A minibinder against a bacterial FHA domain-containing protein

The starting design was a helical minibinder of 63 residues, set against a bacterial FHA domain-containing protein.

Target sequence: MGMDTVQTMPMVMETPNITKKEDNSMLNDEKKELLRSVIPKAVLKAVTSEAKHSILKRFFGQDIIPIYSYPFKIGREARIEHFDDKIIIQERHGLSGYEPNNNVYLLDNGNFLQISREHCTILNNDDNEYMLQDRRSSCGTLINQIKVGDPDKDSTSILKDGDIITLGSENSKYEFKFILLDTTEL

Starting binder sequence: MTPEETIAALEELLENGTPDERHFGRRNLARARRRVARGEEPMSPDQLDDLKVELLRKAAREA

All structures and binding changes described here were computed, and none was measured.

The binder met the target with its second and third helices. On helix 2, D20, E21 and F24 gathered around the target's F112, while H23, R27 and N28 lay along the target loop spanning S137 to G140. On helix 3, D46 and D50 formed salt bridges with the target's R117 and R76, and V53, E54 and R57 faced the target loop from G110 to L113. Throughout, residues numbered up to 63 are the binder's, and those with higher numbers are the target's.

Round 1. Applied to the starting design, E54I was predicted to favor binding. The glutamate on helix 3 had rested against the target's F112 and hydrogen-bonded to the backbone of L113. Isoleucine kept the first contact and gave up the second, while binder D20 gained a hydrogen bond to the target's N171. An uncharged side chain may have suited the aromatic ring better than a carboxylate, which is costly to shield from water. This variant became the working design.

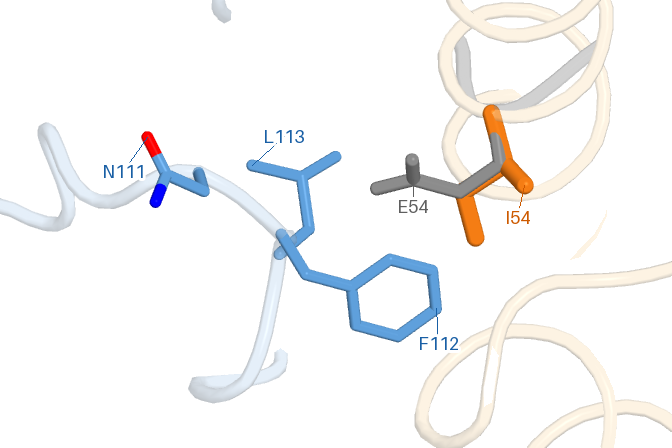
E54I beside the target's N111, F112 and L113, with the old side chain in gray, the new one in orange and target residues in blue. In every panel, a dashed line is a polar contact in that particular model; the discussion ignores those that don't recur across predictions.

Round 2. When D46K was applied, modelled binding weakened. The aspartate on helix 3 had paired with the target's R117, despite lying near the negative E118. Lysine bridged to E118 instead and leaned on Y98, which suggested that the original pairing was worth more than its replacements. D46 was retained.

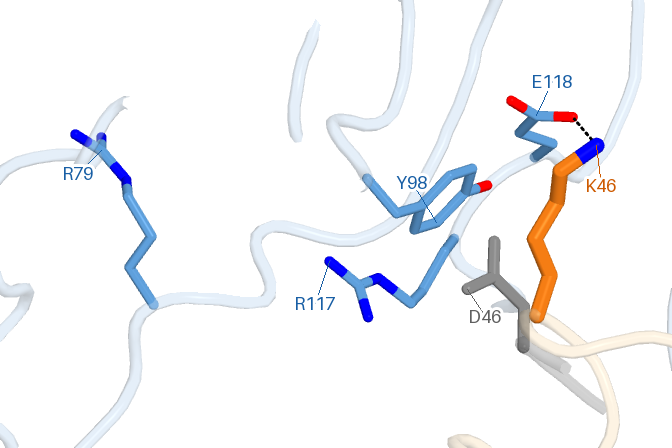
D46K with the target's Y98, R117 and E118.

Round 3. The P19Q/R57N changes seemed to hurt predicted binding badly. On helix 2, proline had only grazed the target's N171, whereas glutamine hydrogen-bonded to it. On helix 3, arginine's contact with H82 gave way to a hydrogen bond from asparagine to the N111 backbone, and binder D50 lost its contact with L113. These exchanges did not readily explain so large a drop, and neither change was kept.

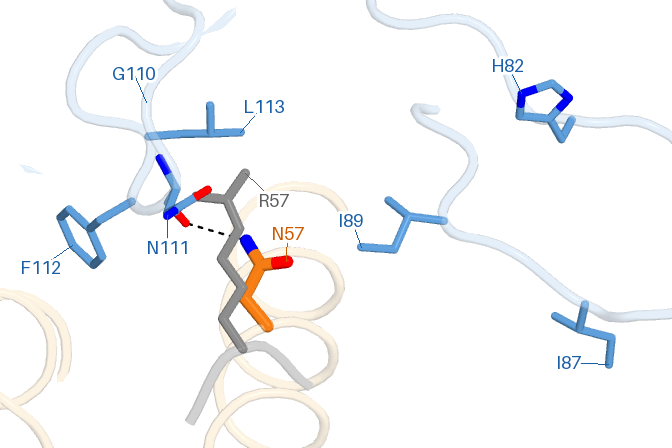
R57N with the target's H82, G110, N111 and F112.

Round 4. Against the working design, R27A likely lost on binding, and by a wide margin. This helix 2 arginine had formed a salt bridge with the target's D134, hydrogen-bonded to the backbones of S137 and S138, and lain across C139, G140 and P151. With alanine, the binder could not be placed reliably on the target, presumably because a methyl group supplies neither that reach nor that charge. R27 stayed.

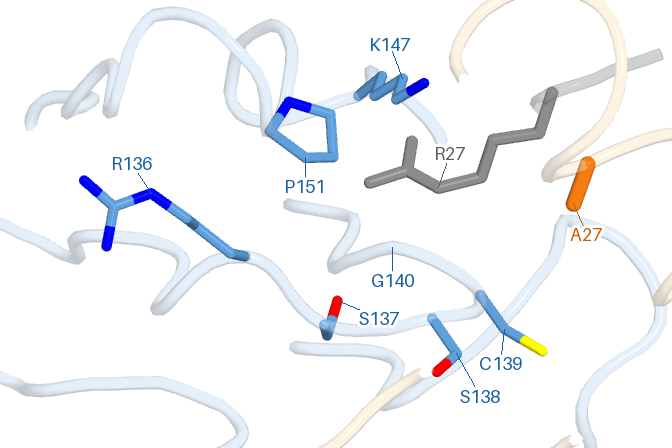
R27A beside the target's S137, S138, C139, G140 and P151.

Round 5. The binder was modified through Q47N/I54M, and its predicted affinity fell steeply. On helix 3, Q47 had reached the backbone of the target's R136, and I54 had sat against F112. Asparagine is shorter than glutamine, and methionine more flexible than isoleucine, but no dependable complex emerged to show whether either difference mattered. Both changes were dropped.

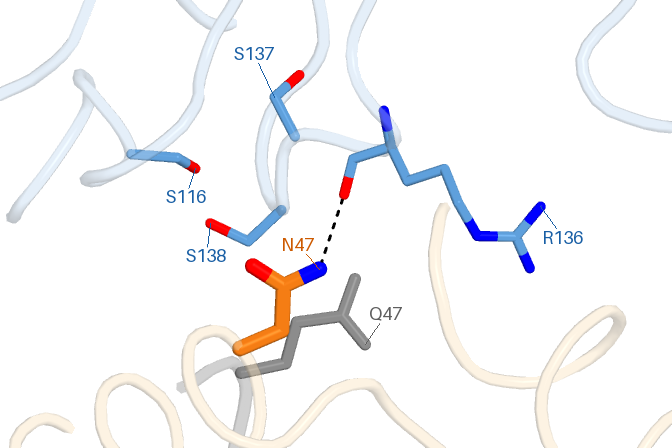
Q47N near the target's S116, R136, S137 and S138.

Round 6. Owing to H23E/D46E, the modelled complex weakened. On helix 2, histidine had touched the target's C139 and S169 and hydrogen-bonded to the C139 backbone, whereas glutamate found no lasting partner. Nearby, binder R27 lost its salt bridge to D134. Since E46 still paired with R117, position 23 looked the likelier cause, although it was not tested alone. The working design stood.

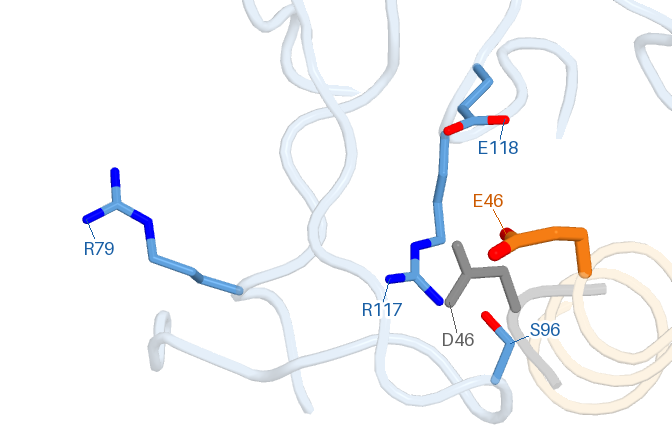
D46E with the target's R79, R117 and E118.

Round 7. Applied to the working design, D20P strongly disfavored binding in the prediction. The aspartate had rested on the target's F112 and hydrogen-bonded to Q114 and N171, and the variant had no trustworthy bound arrangement. Proline cannot make those side-chain bonds, and its rigid ring may also have disturbed helix 2. D20 was kept.

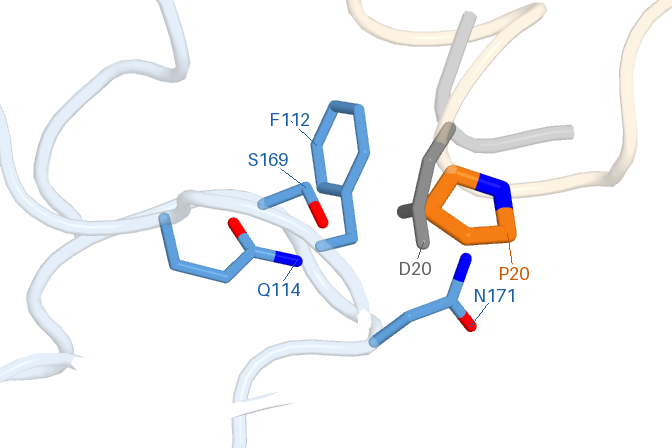
D20P among the target's F112, Q114, S169 and N171.

Round 8. When T6I/I54Q was applied, modelled binding strengthened greatly. Isoleucine 54 had touched only the target's F112, but glutamine lay against both F112 and L113 and hydrogen-bonded to the L113 backbone. It thus recovered the kind of bond the original glutamate had made, plausibly without the cost of a charge. Position 6, on helix 1, had no stable target contact before or after, though an indirect contribution could not be excluded. Both changes entered the working design.

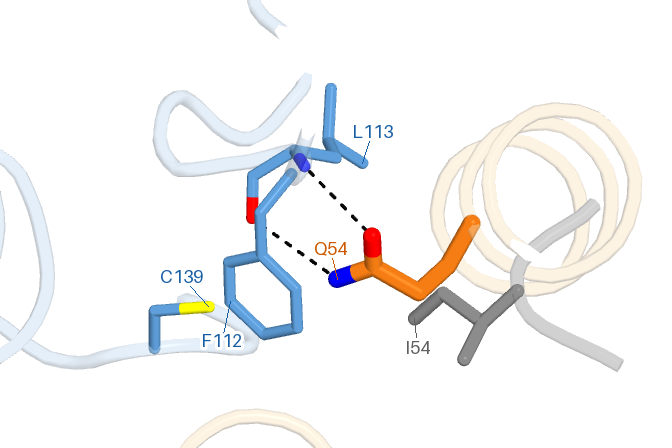
I54Q with the target's F112, L113 and C139.

Round 9. The Q54G/R57L changes appeared to do serious harm to predicted binding. Glycine scarcely reached the target's F112 and L113, and it also tends to loosen helices. R57 had by now formed a salt bridge with D108 and hydrogen bonds to the backbones of D108 and G110, which leucine replaced with packing against R79 and F112. Losing both polar attachments to this loop probably accounted for the result, and the pair was discarded.

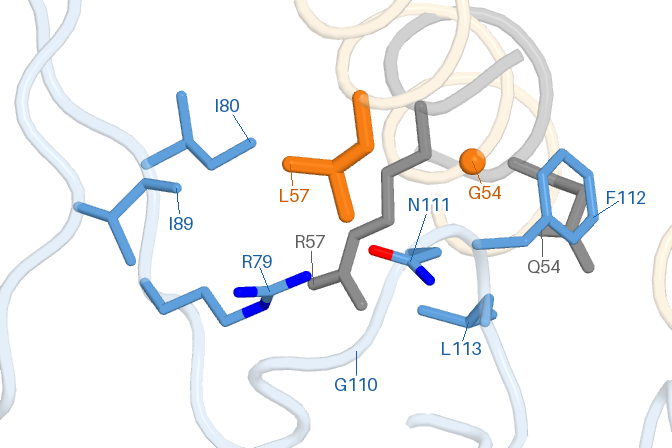
Q54G/R57L with the target's R79, G110, N111, F112 and L113.

Round 10. Against the working design, Q54A likely lost on binding. Alanine still touched the target's F112 but neither packed against L113 nor bonded to its backbone. Because I6 was unchanged and alanine suits helices well, this single change indicated that the glutamine side chain itself contributed. Q54 remained.

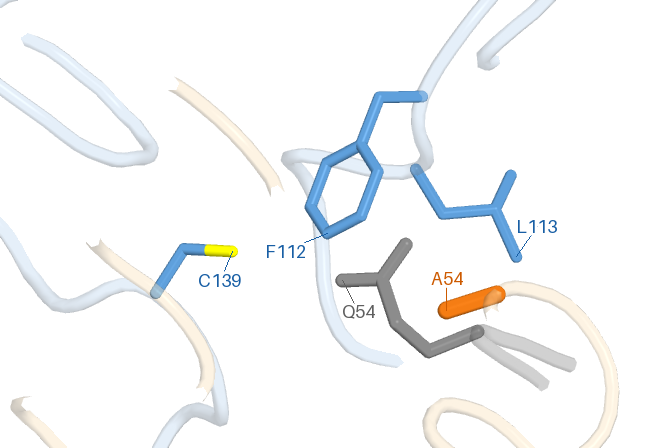
Q54A with the target's F112, L113 and C139.

Round 11. The binder was altered by R31Q, and its computed affinity fell sharply. The helix 2 arginine had lain against the target's R136, while glutamine merely brushed R136, P151 and D152. Farther away, binder D20 and R61 lost packing against N171 and N111, respectively. Arginine's length may have mattered, but these modest shifts explained the size of the loss only in part. R31 was retained.

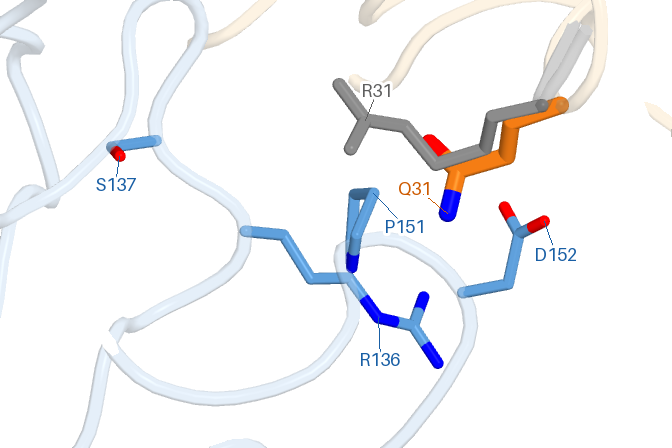
R31Q near the target's R136, P151 and D152.

Round 12. With R34K/L56I, the complex was predicted to hold about as well as before. Lysine on helix 2 preserved arginine's salt bridge to the target's D152, so either positive side chain apparently served. On helix 3, L56 had only skimmed I89, leaving little to lose when isoleucine made no lasting contact. The pair was not carried forward.

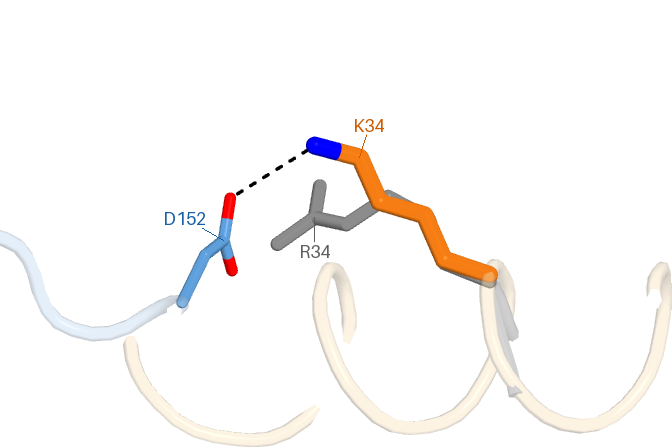
R34K beside the target's D152.

Round 13. Applied to the working design, D20V/D46Q was predicted to disfavor binding heavily. D20 had hydrogen-bonded to the target's N171, which valine's side chain cannot do, and D46 had formed a salt bridge with R117, which needs a charge that glutamine lacks. The variant could not be positioned with confidence, and the share of each change remained unknown. Both aspartates stayed.

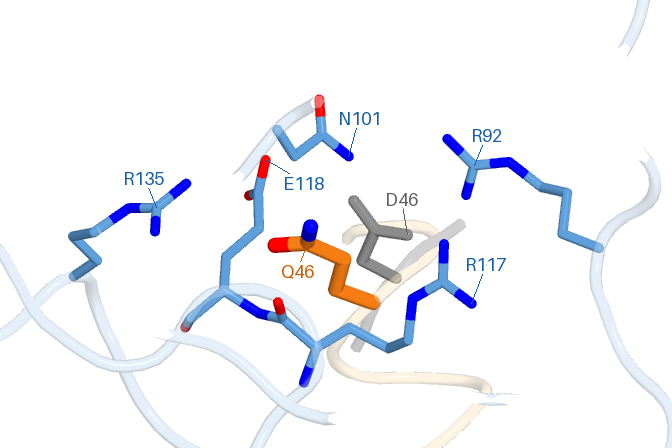
D46Q, with the variant laid onto the earlier design's pose, near the target's R117, E118 and R135.

Round 14. When D46R/Q54E was applied, expected binding weakened drastically, and no reliable complex was found. Arginine put a positive charge where aspartate had paired with the target's R117, and glutamate returned a negative charge to the site beside F112 and L113. Either could have been harmful, in line with rounds 2 and 1, respectively. Neither was adopted.

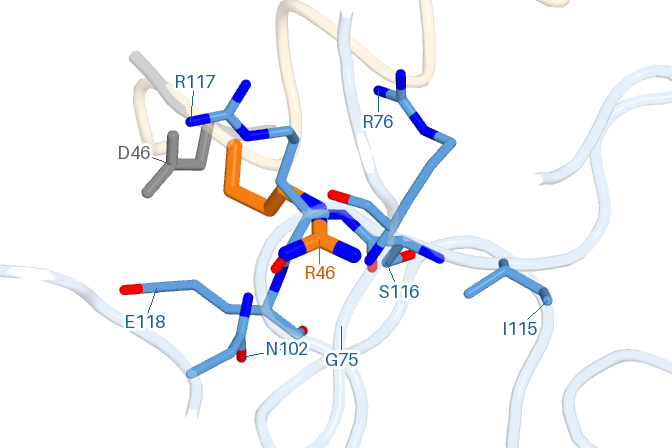
D46R, with the variant laid onto the earlier design's pose, near the target's R76, R117 and E118.

Round 15. The Q47R/R57H changes seemed to hurt modelled binding severely. Q47 had been making only slight contact with the target's R136, whereas arginine hydrogen-bonded to the backbones of E118, R135 and R136. Histidine 57 bonded to the N111 backbone but lacked arginine's links to D108 and G110. The new hydrogen bonds apparently did not compensate, and the working design was unchanged.

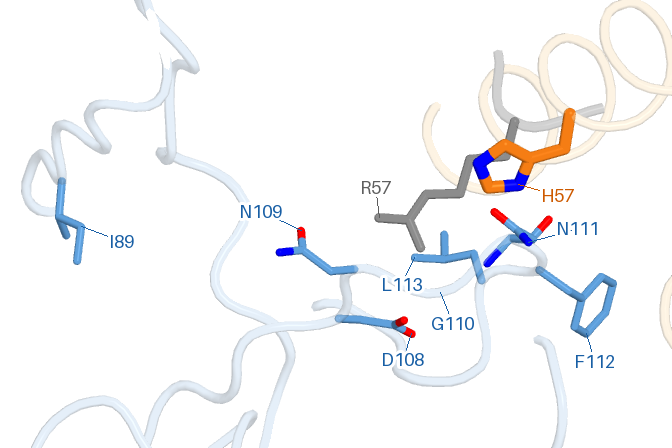
R57H, made alongside Q47R, with the target's D108, G110 and N111.

Round 16. Against the working design, Q47E/R57H likely lost on binding. Glutamate 47 only grazed the target's R136 and S138, and histidine again held N111 without engaging D108 or G110. The shared change pointed toward the loss of R57 as a cost in both rounds. The drop was smaller here, perhaps because glutamate suited the arginine-rich target surface near position 47 better than another arginine did. This pair was also set aside.

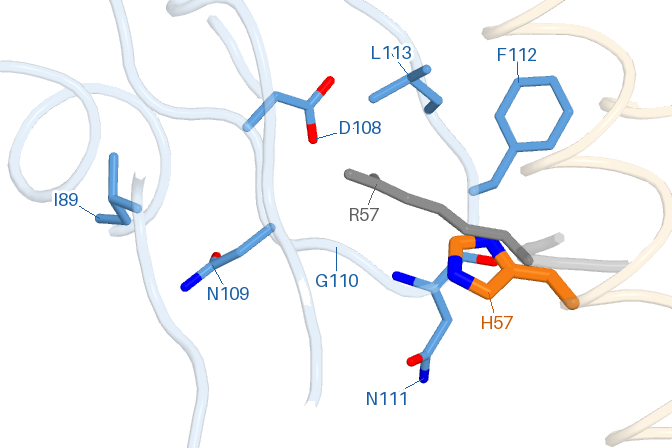
R57H, made alongside Q47E, with the target's D108, G110 and N111.

Round 17. The binder was modified through D50E/R61K, and its predicted affinity fell a long way. Glutamate kept aspartate's salt bridge to the target's R76 and its hydrogen bonds to S116, S138 and the R117 backbone, but no longer packed against S138. Binder D46 also lost packing against R117 and E118. Farther along helix 3, lysine hardly reached N111, whose backbone R61 had bonded to. Either the longer acid in a close-fitting site or the lost N111 bond could have been responsible, and neither change was kept.

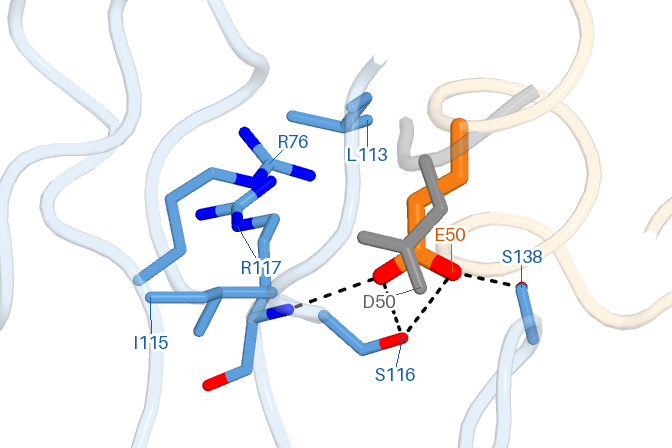
D50E among the target's R76, L113, S116, R117 and S138.

The best design overall came from round 8. It differed from the start by T6I/E54Q and was predicted to bind far better, with a confidently modelled interface.

Final binder sequence: MTPEEIIAALEELLENGTPDERHFGRRNLARARRRVARGEEPMSPDQLDDLKVQLLRKAAREA

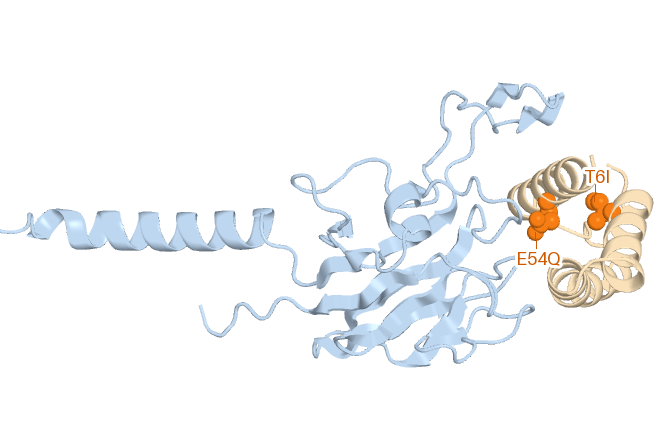
The whole final complex, with the target in pale blue, the binder in pale orange and the changed side chains, I6 and Q54, as orange spheres.

The predictions favored a binder that held the target's loops with two helices. On helix 2, they favored arginine at 27, reaching the target's D134 and the loop around S138, and arginine at 31 beside R136. Aspartate at 20 suited F112 and N171, and histidine at 23 appeared to suit C139. Position 34 accepted either arginine or lysine opposite D152.

On helix 3, the predictions favored an uncharged side chain at 54, with glutamine both packing against the target's F112 and bonding to the L113 backbone. They also favored aspartates at 46 and 50, facing R117 and R76, and arginines at 57 and 61, facing D108 and N111, although the evidence for 50, 57 and 61 came only from paired changes. They argued against a positive charge at 46, proline at 20, an acidic or very small residue at 54, and shorter replacements for the arginines at 27, 31 and 57.